# Swapping side chains in an antibody against GroES

The target is the co-chaperonin GroES from Peptoniphilaceae.

Target sequence: MNLKPLEDKLVIKKIEKEETTKSGIVLPSSAKEESNMAEVIAIGKGILDDEKKKDEIQVGDKIIFSKYAGSELEVEDEKFTIIKFSDILAVIK

Starting antibody Fv, with heavy (HC) and light (LC) chains each numbered sequentially: VH: QVQLVQSGAEVRKPGASVKVSCKASGDGFSTSFLSWVRQAPGQGLEWMGGIKPKFGFANYAQAFQGRVTITANESTSTAYMELSSLRSEDTAIYYCARNDRKVGAMAYWGAGTLVTVSS VL: DIQMTQSPSTLSASIGDRVTITCRASEGISDRLAWYQQKPGKAPKLLIYKASSLLSGAPSRFSGSGSGTDFTLTISSLQPDDFATYYCQQLVSLPLTFGGGTKLEIK

Computed backbone of the complex, before any changes:
Amino acid sequence: MNLKPLEDKLVIKKIEKEETTKSGIVLPSSAKEESNMAEVIAIGKGILDDEKKKDEIQVGDKIIFSKYAGSELEVEDEKFTIIKFSDILAVIK
Amino acid sequence: QVQLVQSGAEVRKPGASVKVSCKASGDGFSTSFLSWVRQAPGQGLEWMGGIKPKFGFANYAQAFQGRVTITANESTSTAYMELSSLRSEDTAIYYCARNDRKVGAMAYWGAGTLVTVSS
Amino acid sequence: DIQMTQSPSTLSASIGDRVTITCRASEGISDRLAWYQQKPGKAPKLLIYKASSLLSGAPSRFSGSGSGTDFTLTISSLQPDDFATYYCQQLVSLPLTFGGGTKLEIK
Repeated sequence: MNLKPLEDKLVIKKIEKEETTKSGIVLPSSAKEESNMAEVIAIGKGILDDEKKKDEIQVGDKIIFSKYAGSELEVEDEKFTIIKFSDILAVIK
Repeated sequence: QVQLVQSGAEVRKPGASVKVSCKASGDGFSTSFLSWVRQAPGQGLEWMGGIKPKFGFANYAQAFQGRVTITANESTSTAYMELSSLRSEDTAIYYCARNDRKVGAMAYWGAGTLVTVSS
Repeated sequence: DIQMTQSPSTLSASIGDRVTITCRASEGISDRLAWYQQKPGKAPKLLIYKASSLLSGAPSRFSGSGSGTDFTLTISSLQPDDFATYYCQQLVSLPLTFGGGTKLEIK
């Protein structure tokens, strides 16, 4: 099931580092290094219909976004983040 | 200038795995979104998944989640698609296709790799 | 997932005809639609991007129109070289879904 971002929102997938100990114990999420880099998964209509914004990003782009921006959620065992267009700091071209 | 050269045809039995390669020439392999698209005989195009080789994580269509692995090697400019637990329904031509960011669409296509799954 | 519905699935037309192929998205995709041409035994070839922009080198008899959910590909005067199957694709969200295709047959 896909997420449909509303208005000027987009769905991103953060690039995260997951760390484990030598014994294979997975560290808690609070101990993992948070990334402010992500890939664009879906783009809202408010972005696509805005002449200034529509050509700035496309699905598959890597972006740098405001750290801790947006709302995280899990759909079908995958983690996604919903952010506003204004939370994007740069697109890695 | 951009060319995508795919590995040759494969024959497999049900339950096996297959790994198809796609070697890019020209600029932009690492920074361009590359997709795998399959086409069963007489059928339409089906997007399987894609990867931007720089930063290396792949995205998959739900129908292939758990059976497909897409990877890329930047030093050789080569992408790979591996499909496991093959069934006869997986008989298809498998294309790699590369996005051109300026046009925002799949501007470059490999010639396709026929994978035949038969007992 | 965004479903892309093409019609007709098969179209027969004569050389010189004006031909229209349609594509409908299950939700708004703005102008993020591409059209591809595929000839038998060949890989698809990009023809139109962003709904209406003709790729450099494509014949000028091809045009695209539409925005939102309803899109058309038009061939103003059908030529023998236009015998092919045509696919639309949305590019707003993963998975990047294709339409079912329209096979164009020339009579």

All structures and binding effects here are computed, and none has been measured.

## Step 1: HC G104Y and LC S93Y

What does a tyrosine in each CDR3 loop do?

Result: Computed binding drops sharply, so both swaps are discarded. HC G104 only grazed target Q58, and LC S93 rested against target A42. With the tyrosines, the model cannot place the antibody reliably, perhaps because one or both rings lack room.

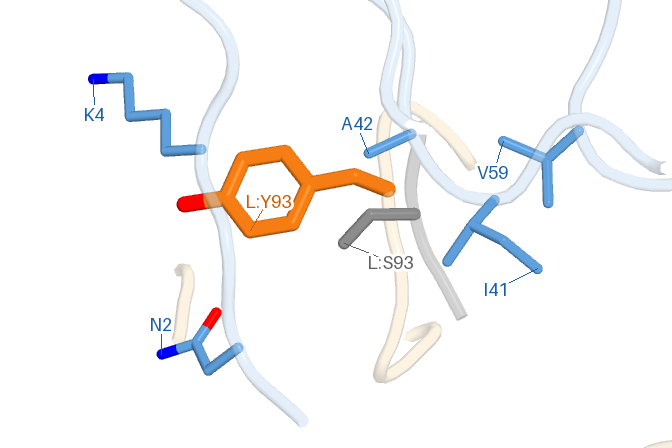
LC S93Y near target I41, A42 and V59, with the old side chain gray, the new one orange and target residues blue. Here and below, any dashes link polar atoms that lie close in one sampled model; the text follows the consensus of the predictions, so the two can differ.

## Step 2: HC R101Y and LC L94D

How do tyrosine in CDR-H3 and aspartate in CDR-L3 compare with the originals?

Result: The design is predicted to bind more weakly and is set aside. HC R101 formed a salt bridge with target D61 and a hydrogen bond to the target E56 backbone. Tyrosine gives these up, though it hydrogen-bonds to target D61 and K93. LC D94 keeps its backbone bond to target I41, but loses leucine's packing on target I41 and V59 and brings negative charge near target E39. Either swap could be responsible.

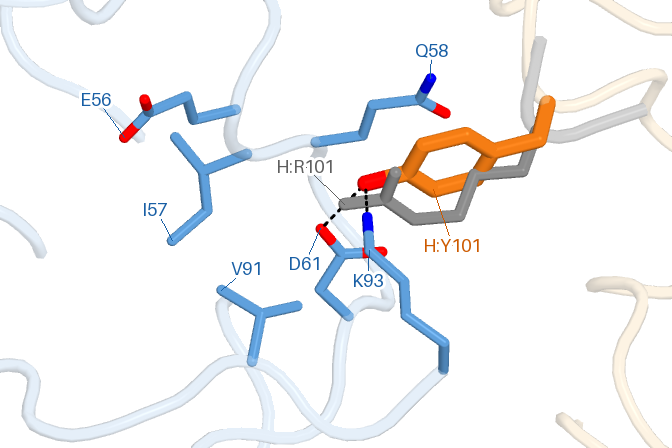
HC R101Y beside target E56, Q58, D61 and K93.

## Step 3: HC R101S

What if serine takes that arginine's place?

Result: This is a large predicted loss, and the arginine stays. No convincing complex forms in the model. Serine is short and neutral, so it probably cannot span target E56, Q58 and D61 as arginine does, or even supply tyrosine's partial replacement.

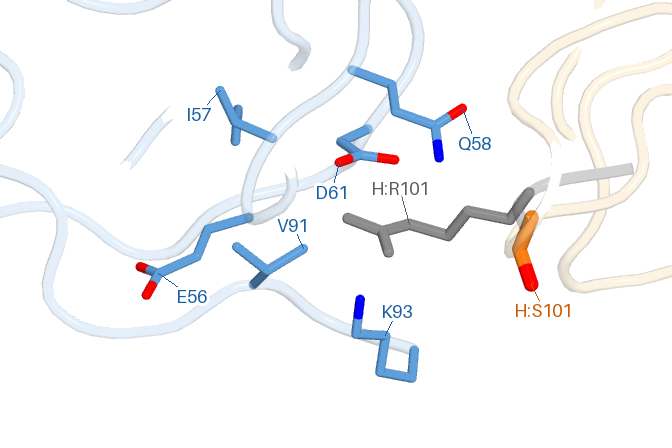
HC R101S with target E56, Q58 and D61.

## Step 4: HC F55M and LC L94D

How does methionine in CDR-H2 fare alongside the CDR-L3 aspartate?

Result: By the model, the pair is far less likely to bind, and neither swap is kept. HC F55 lay against target M37, K62 and I92, a surface that plausibly suits a broad ring better than a flexible chain. LC L94D also removes a hydrophobic side chain, and without a dependable pose the effects cannot be separated.

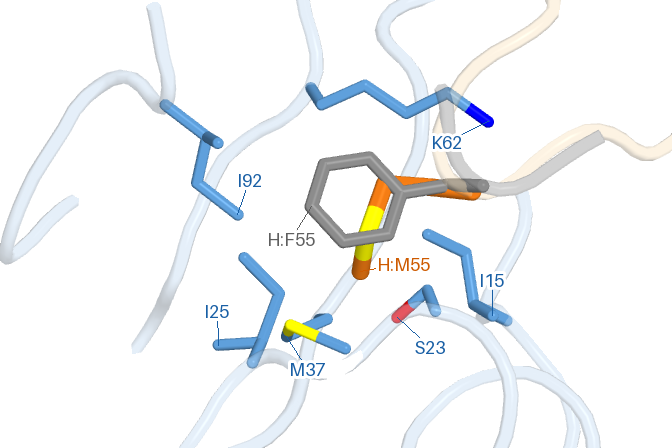
HC F55M near target M37, K62 and I92.

## Step 5: HC N59G and LC S93F

What comes of glycine in CDR-H2 and phenylalanine in CDR-L3?

Result: Predicted binding falls steeply, and the starting design stands. Glycine cannot make HC N59's side-chain hydrogen bond to target E39, while phenylalanine again puts a ring where LC S93 meets target A42. The pose is too uncertain to show which matters more.

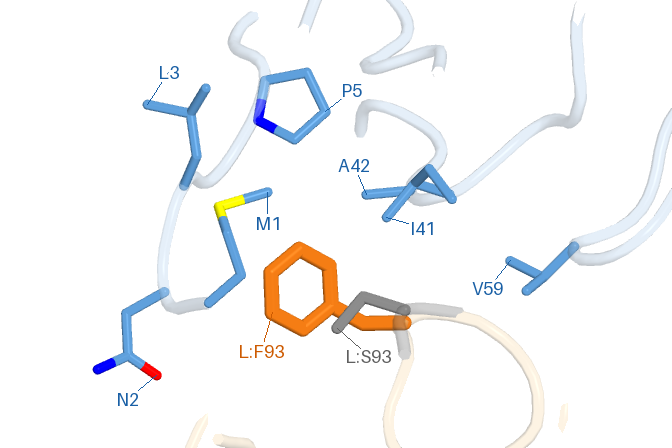
LC S93F beside target I41, A42 and V59.

## Step 6: HC F57H and LC S30K

What about histidine in CDR-H2 with lysine in CDR-L1?

Result: The combination is predicted to be very harmful and is dropped. HC F57 touched target K13 and I15, while LC S30 sat against target L48 and hydrogen-bonded to target D49. Lysine might pair with that aspartate, but target K45 is also nearby. No reliable pose emerges to settle the cause.

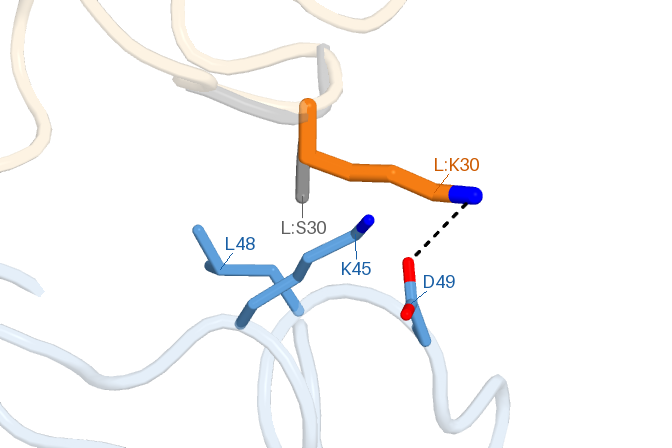
LC S30K with target K45, L48 and D49.

## Step 7: LC L91V and LC L94G

What happens when two CDR-L3 leucines shrink?

Result: Computed binding goes down a long way, so both leucines remain. LC L91 only brushed target V59, whereas LC L94 packed against target I41 and V59. Glycine removes that hydrophobic cover and may loosen the loop, though the model offers no trustworthy complex to confirm it.

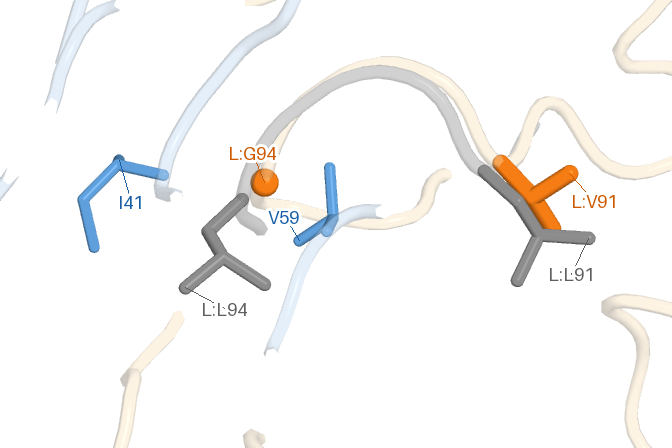
LC L94G and LC L91V near target I41 and V59.

## Step 8: HC F33W

How does tryptophan compare with phenylalanine in CDR-H1?

Result: The antibody is predicted to bind more tightly, making this the best design so far. HC W33 still lies against target G60 and adds a hydrogen bond to target E39. Its ring NH, a donor that phenylalanine lacks, likely explains the gain. Elsewhere, LC D1 picks up hydrogen bonds to the target M1 backbone.

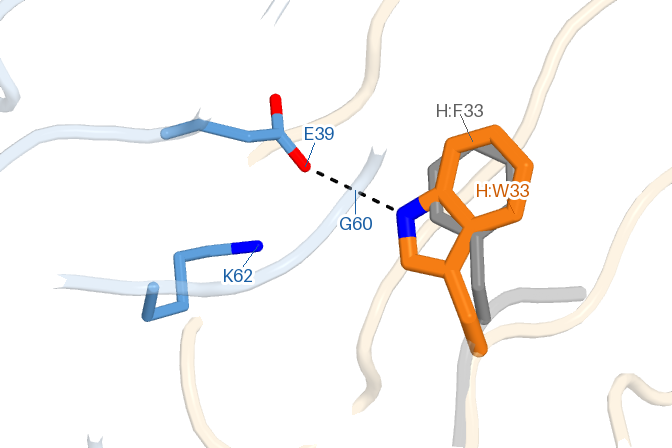
HC F33W beside target E39, G60 and K62.

## Step 9: HC K54R

Does it matter which basic residue sits here in CDR-H2?

Result: The swap is predicted to be harmless but no improvement, and it is not adopted. HC K54 scarcely reached target K93, and arginine finds no lasting partner. This position seems to contribute little with either residue.

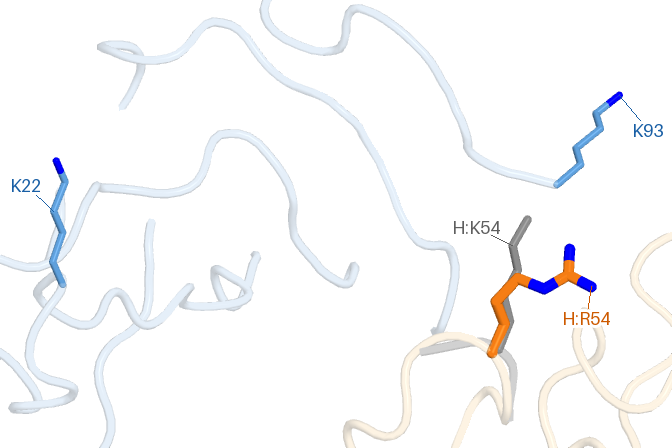
HC K54R with target K22 and K93.

## Step 10: HC F57L and LC S93T

What do leucine in CDR-H2 and threonine in CDR-L3 change?

Result: Computed binding goes down, and both swaps are dropped. In the best design so far, HC F57 touches target K13 and E39; leucine leans on target I15 instead. LC T93 meets target A42 just as serine did. HC W33 still touches target E39 but loses its hydrogen bond there, which may account for the decline.

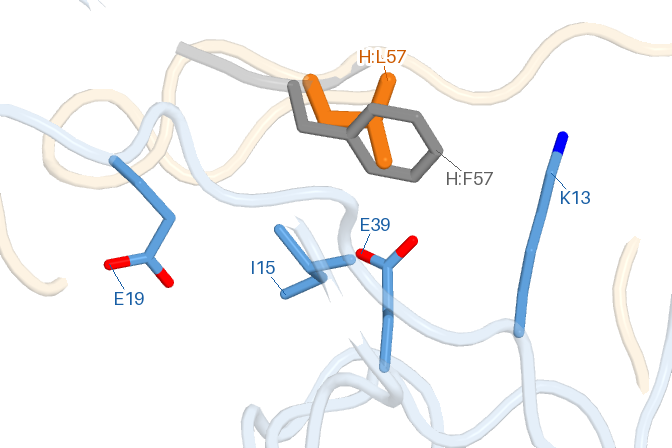
HC F57L near target K13, I15 and E39.

## Step 11: HC G104L and LC L94I

How does leucine in CDR-H3 work with isoleucine in CDR-L3?

Result: The design is much less likely to bind, by the model, and is discarded. No clear binding arrangement survives. Leucine adds bulk where HC G104 skimmed target Q58, and LC I94 branches right next to a backbone that was bonded to target I41. Either could cause crowding.

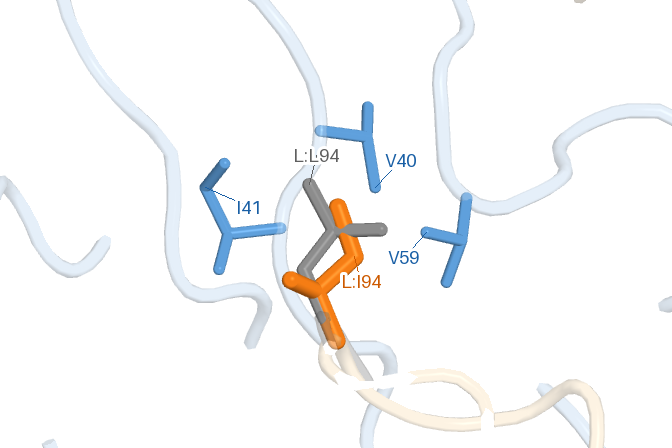
LC L94I beside target V40, I41 and V59.

## Step 12: HC K52G and LC I29S

What follows from smaller residues in CDR-H2 and CDR-L1?

Result: Predicted binding holds about level, and the swaps are not carried forward. HC K52 lay along target K62 and hydrogen-bonded to the target I92 backbone; glycine only skims target E39 and K62. LC position 29 hardly meets target L48 before or after. The lysine looks dispensable, perhaps because its contacts were offset by repulsion from target K62.

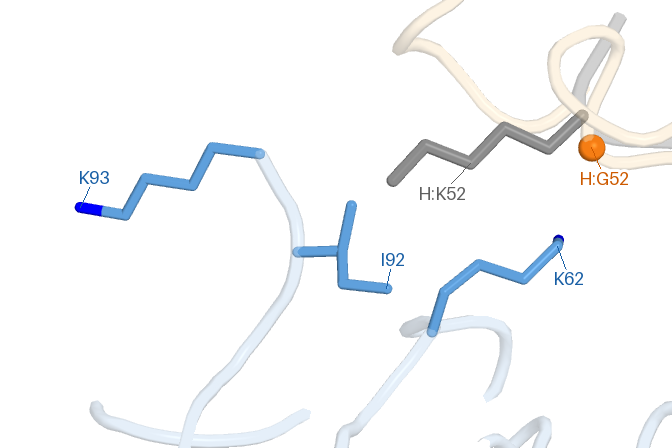
HC K52G with target K62, I92 and K93.

## Step 13: HC N99R and LC L94M

What do arginine in CDR-H3 and methionine in CDR-L3 do together?

Result: They bring a predicted gain, and both join HC W33 in the best design so far. HC N99 simply hydrogen-bonded to target Q58. Arginine keeps that bond, packs against the same residue, reaches the target V59 backbone and forms a salt bridge with target D61. LC M94 preserves leucine's contacts with target I41 and V59, and LC L96 now touches target V59 too. The arginine's new contacts are suggestive, but neither swap is tested alone.

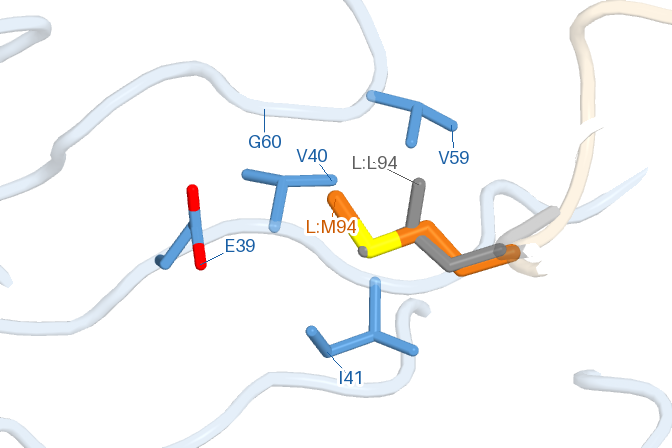
LC L94M near target I41, V59 and G60.

## Step 14: HC R99H and LC M94V

How do histidine and valine do at those same positions?

Result: The antibody is predicted to bind far more weakly, so arginine and methionine stay. HC H99 holds no steady contact, giving up target Q58, V59 and D61. LC V94 retains its contacts with target I41 but no longer packs against target V59. Both replacements may simply be too short.

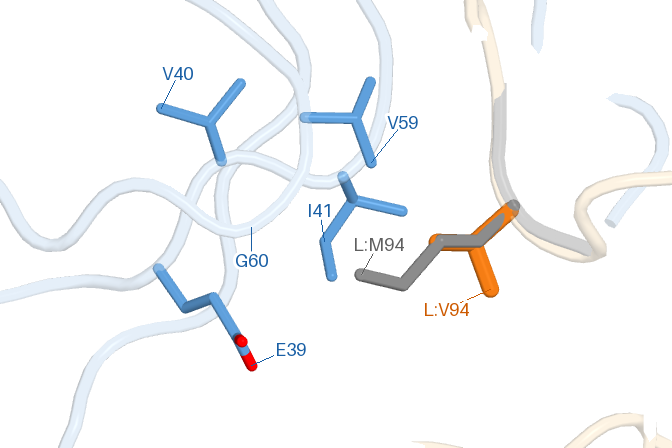
LC M94V with target I41 and V59.

## Step 15: HC K52M and HC F57A

What happens with methionine and alanine together in CDR-H2?

Result: Computed binding goes up, and both swaps enter the best design so far. HC M52 trades lysine's hydrogen bond to the target I92 backbone for packing along target K62, with no like charge to repel. HC A57 sheds the ring's contacts with target K13, I15, E39 and K62, barely reaching even E39. Meanwhile, HC N59 gains a hydrogen bond to target K13. Relief of repulsion or crowding could outweigh the lost contacts, but the credit belongs to the pair.

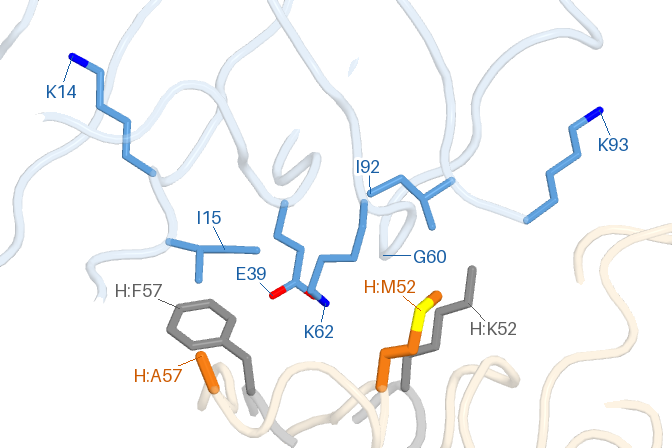
HC F57A and HC K52M near target I15, E39, K62 and I92.

## Step 16: HC R99E and LC M94F

What about glutamate in CDR-H3 with phenylalanine in CDR-L3?

Result: A large predicted loss follows, and neither swap is kept. HC E99 still hydrogen-bonds to target Q58, but loses the bond to the target V59 backbone and the salt bridge to target D61, whose charge it now shares. LC F94 keeps methionine's contacts and adds target G60. However, HC W33 and HC N59 lose their hydrogen bonds to target E39, and HC N59 also lets go of target K13. The charge reversal, the bulkier ring or both may disturb the fit.

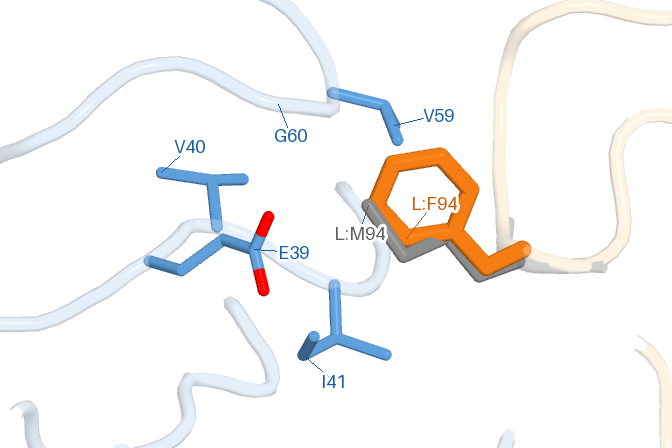
LC M94F beside target E39, I41, V59 and G60.

## Step 17: HC F55A

How does alanine do at this other CDR-H2 position?

Result: The swap is predicted to be harmful, and phenylalanine stays. HC A55 still touches target K62 but loses target M37 and I92. The ring probably helps by covering those hydrophobic side chains, and a new contact between HC T31 and target K93 does not make up the difference.

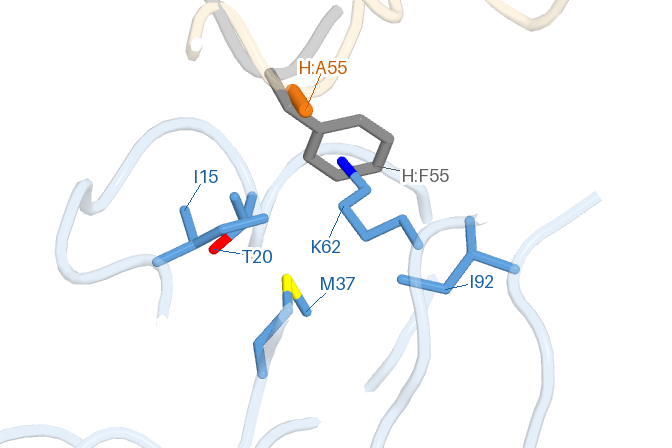
HC F55A with target M37, K62 and I92.

## The resulting design

The best design overall comes from step 15 and carries HC F33W, HC K52M, HC F57A, HC N99R and LC L94M. It is predicted to bind much more tightly than the starting antibody, with a confidently modelled interface.

Final sequence: VH: QVQLVQSGAEVRKPGASVKVSCKASGDGFSTSWLSWVRQAPGQGLEWMGGIMPKFGAANYAQAFQGRVTITANESTSTAYMELSSLRSEDTAIYYCARRDRKVGAMAYWGAGTLVTVSS VL: DIQMTQSPSTLSASIGDRVTITCRASEGISDRLAWYQQKPGKAPKLLIYKASSLLSGAPSRFSGSGSGTDFTLTISSLQPDDFATYYCQQLVSMPLTFGGGTKLEIK

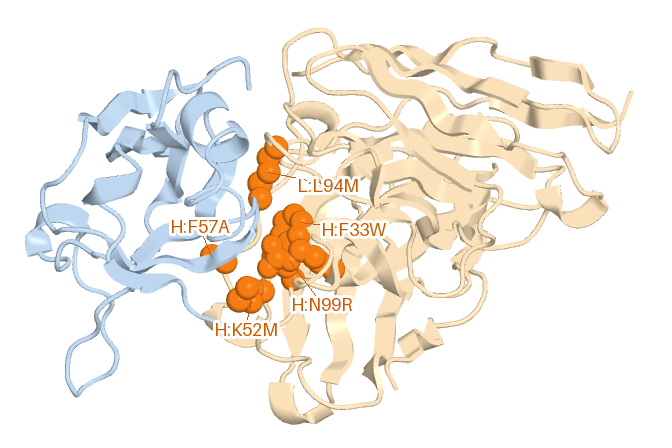
The final complex, with the target pale blue, the antibody pale orange and side chains that differ from the start as orange spheres.

## What this target wants from a binder

The predictions favor long, positive side chains around target Q58 and D61, supplied by arginines at HC 99 and 101. Every design replacing either arginine loses computed binding. Target E39 suits hydrogen-bond donors, here HC W33 and HC N59.

Hydrophobic cover is favored at HC 55, where phenylalanine spans target M37, K62 and I92, and at LC 94, where leucine or methionine reaches target I41 and V59. Methionine at HC 52, beside target K62, is favored together with alanine at HC 57.

The light chain also pairs its backbone with the target's, LC 92 with I43 and LC 94 with I41. LC S30 and LC R32 flank target L48, and LC K50 forms a salt bridge with target D55.

The predictions argue against trimming HC 55 or 101. More tentatively, since these swaps all came in pairs, they disfavor acidic residues at HC 99 or LC 94, other departures from leucine or methionine at LC 94, rings at LC 93 and bulk at HC 104.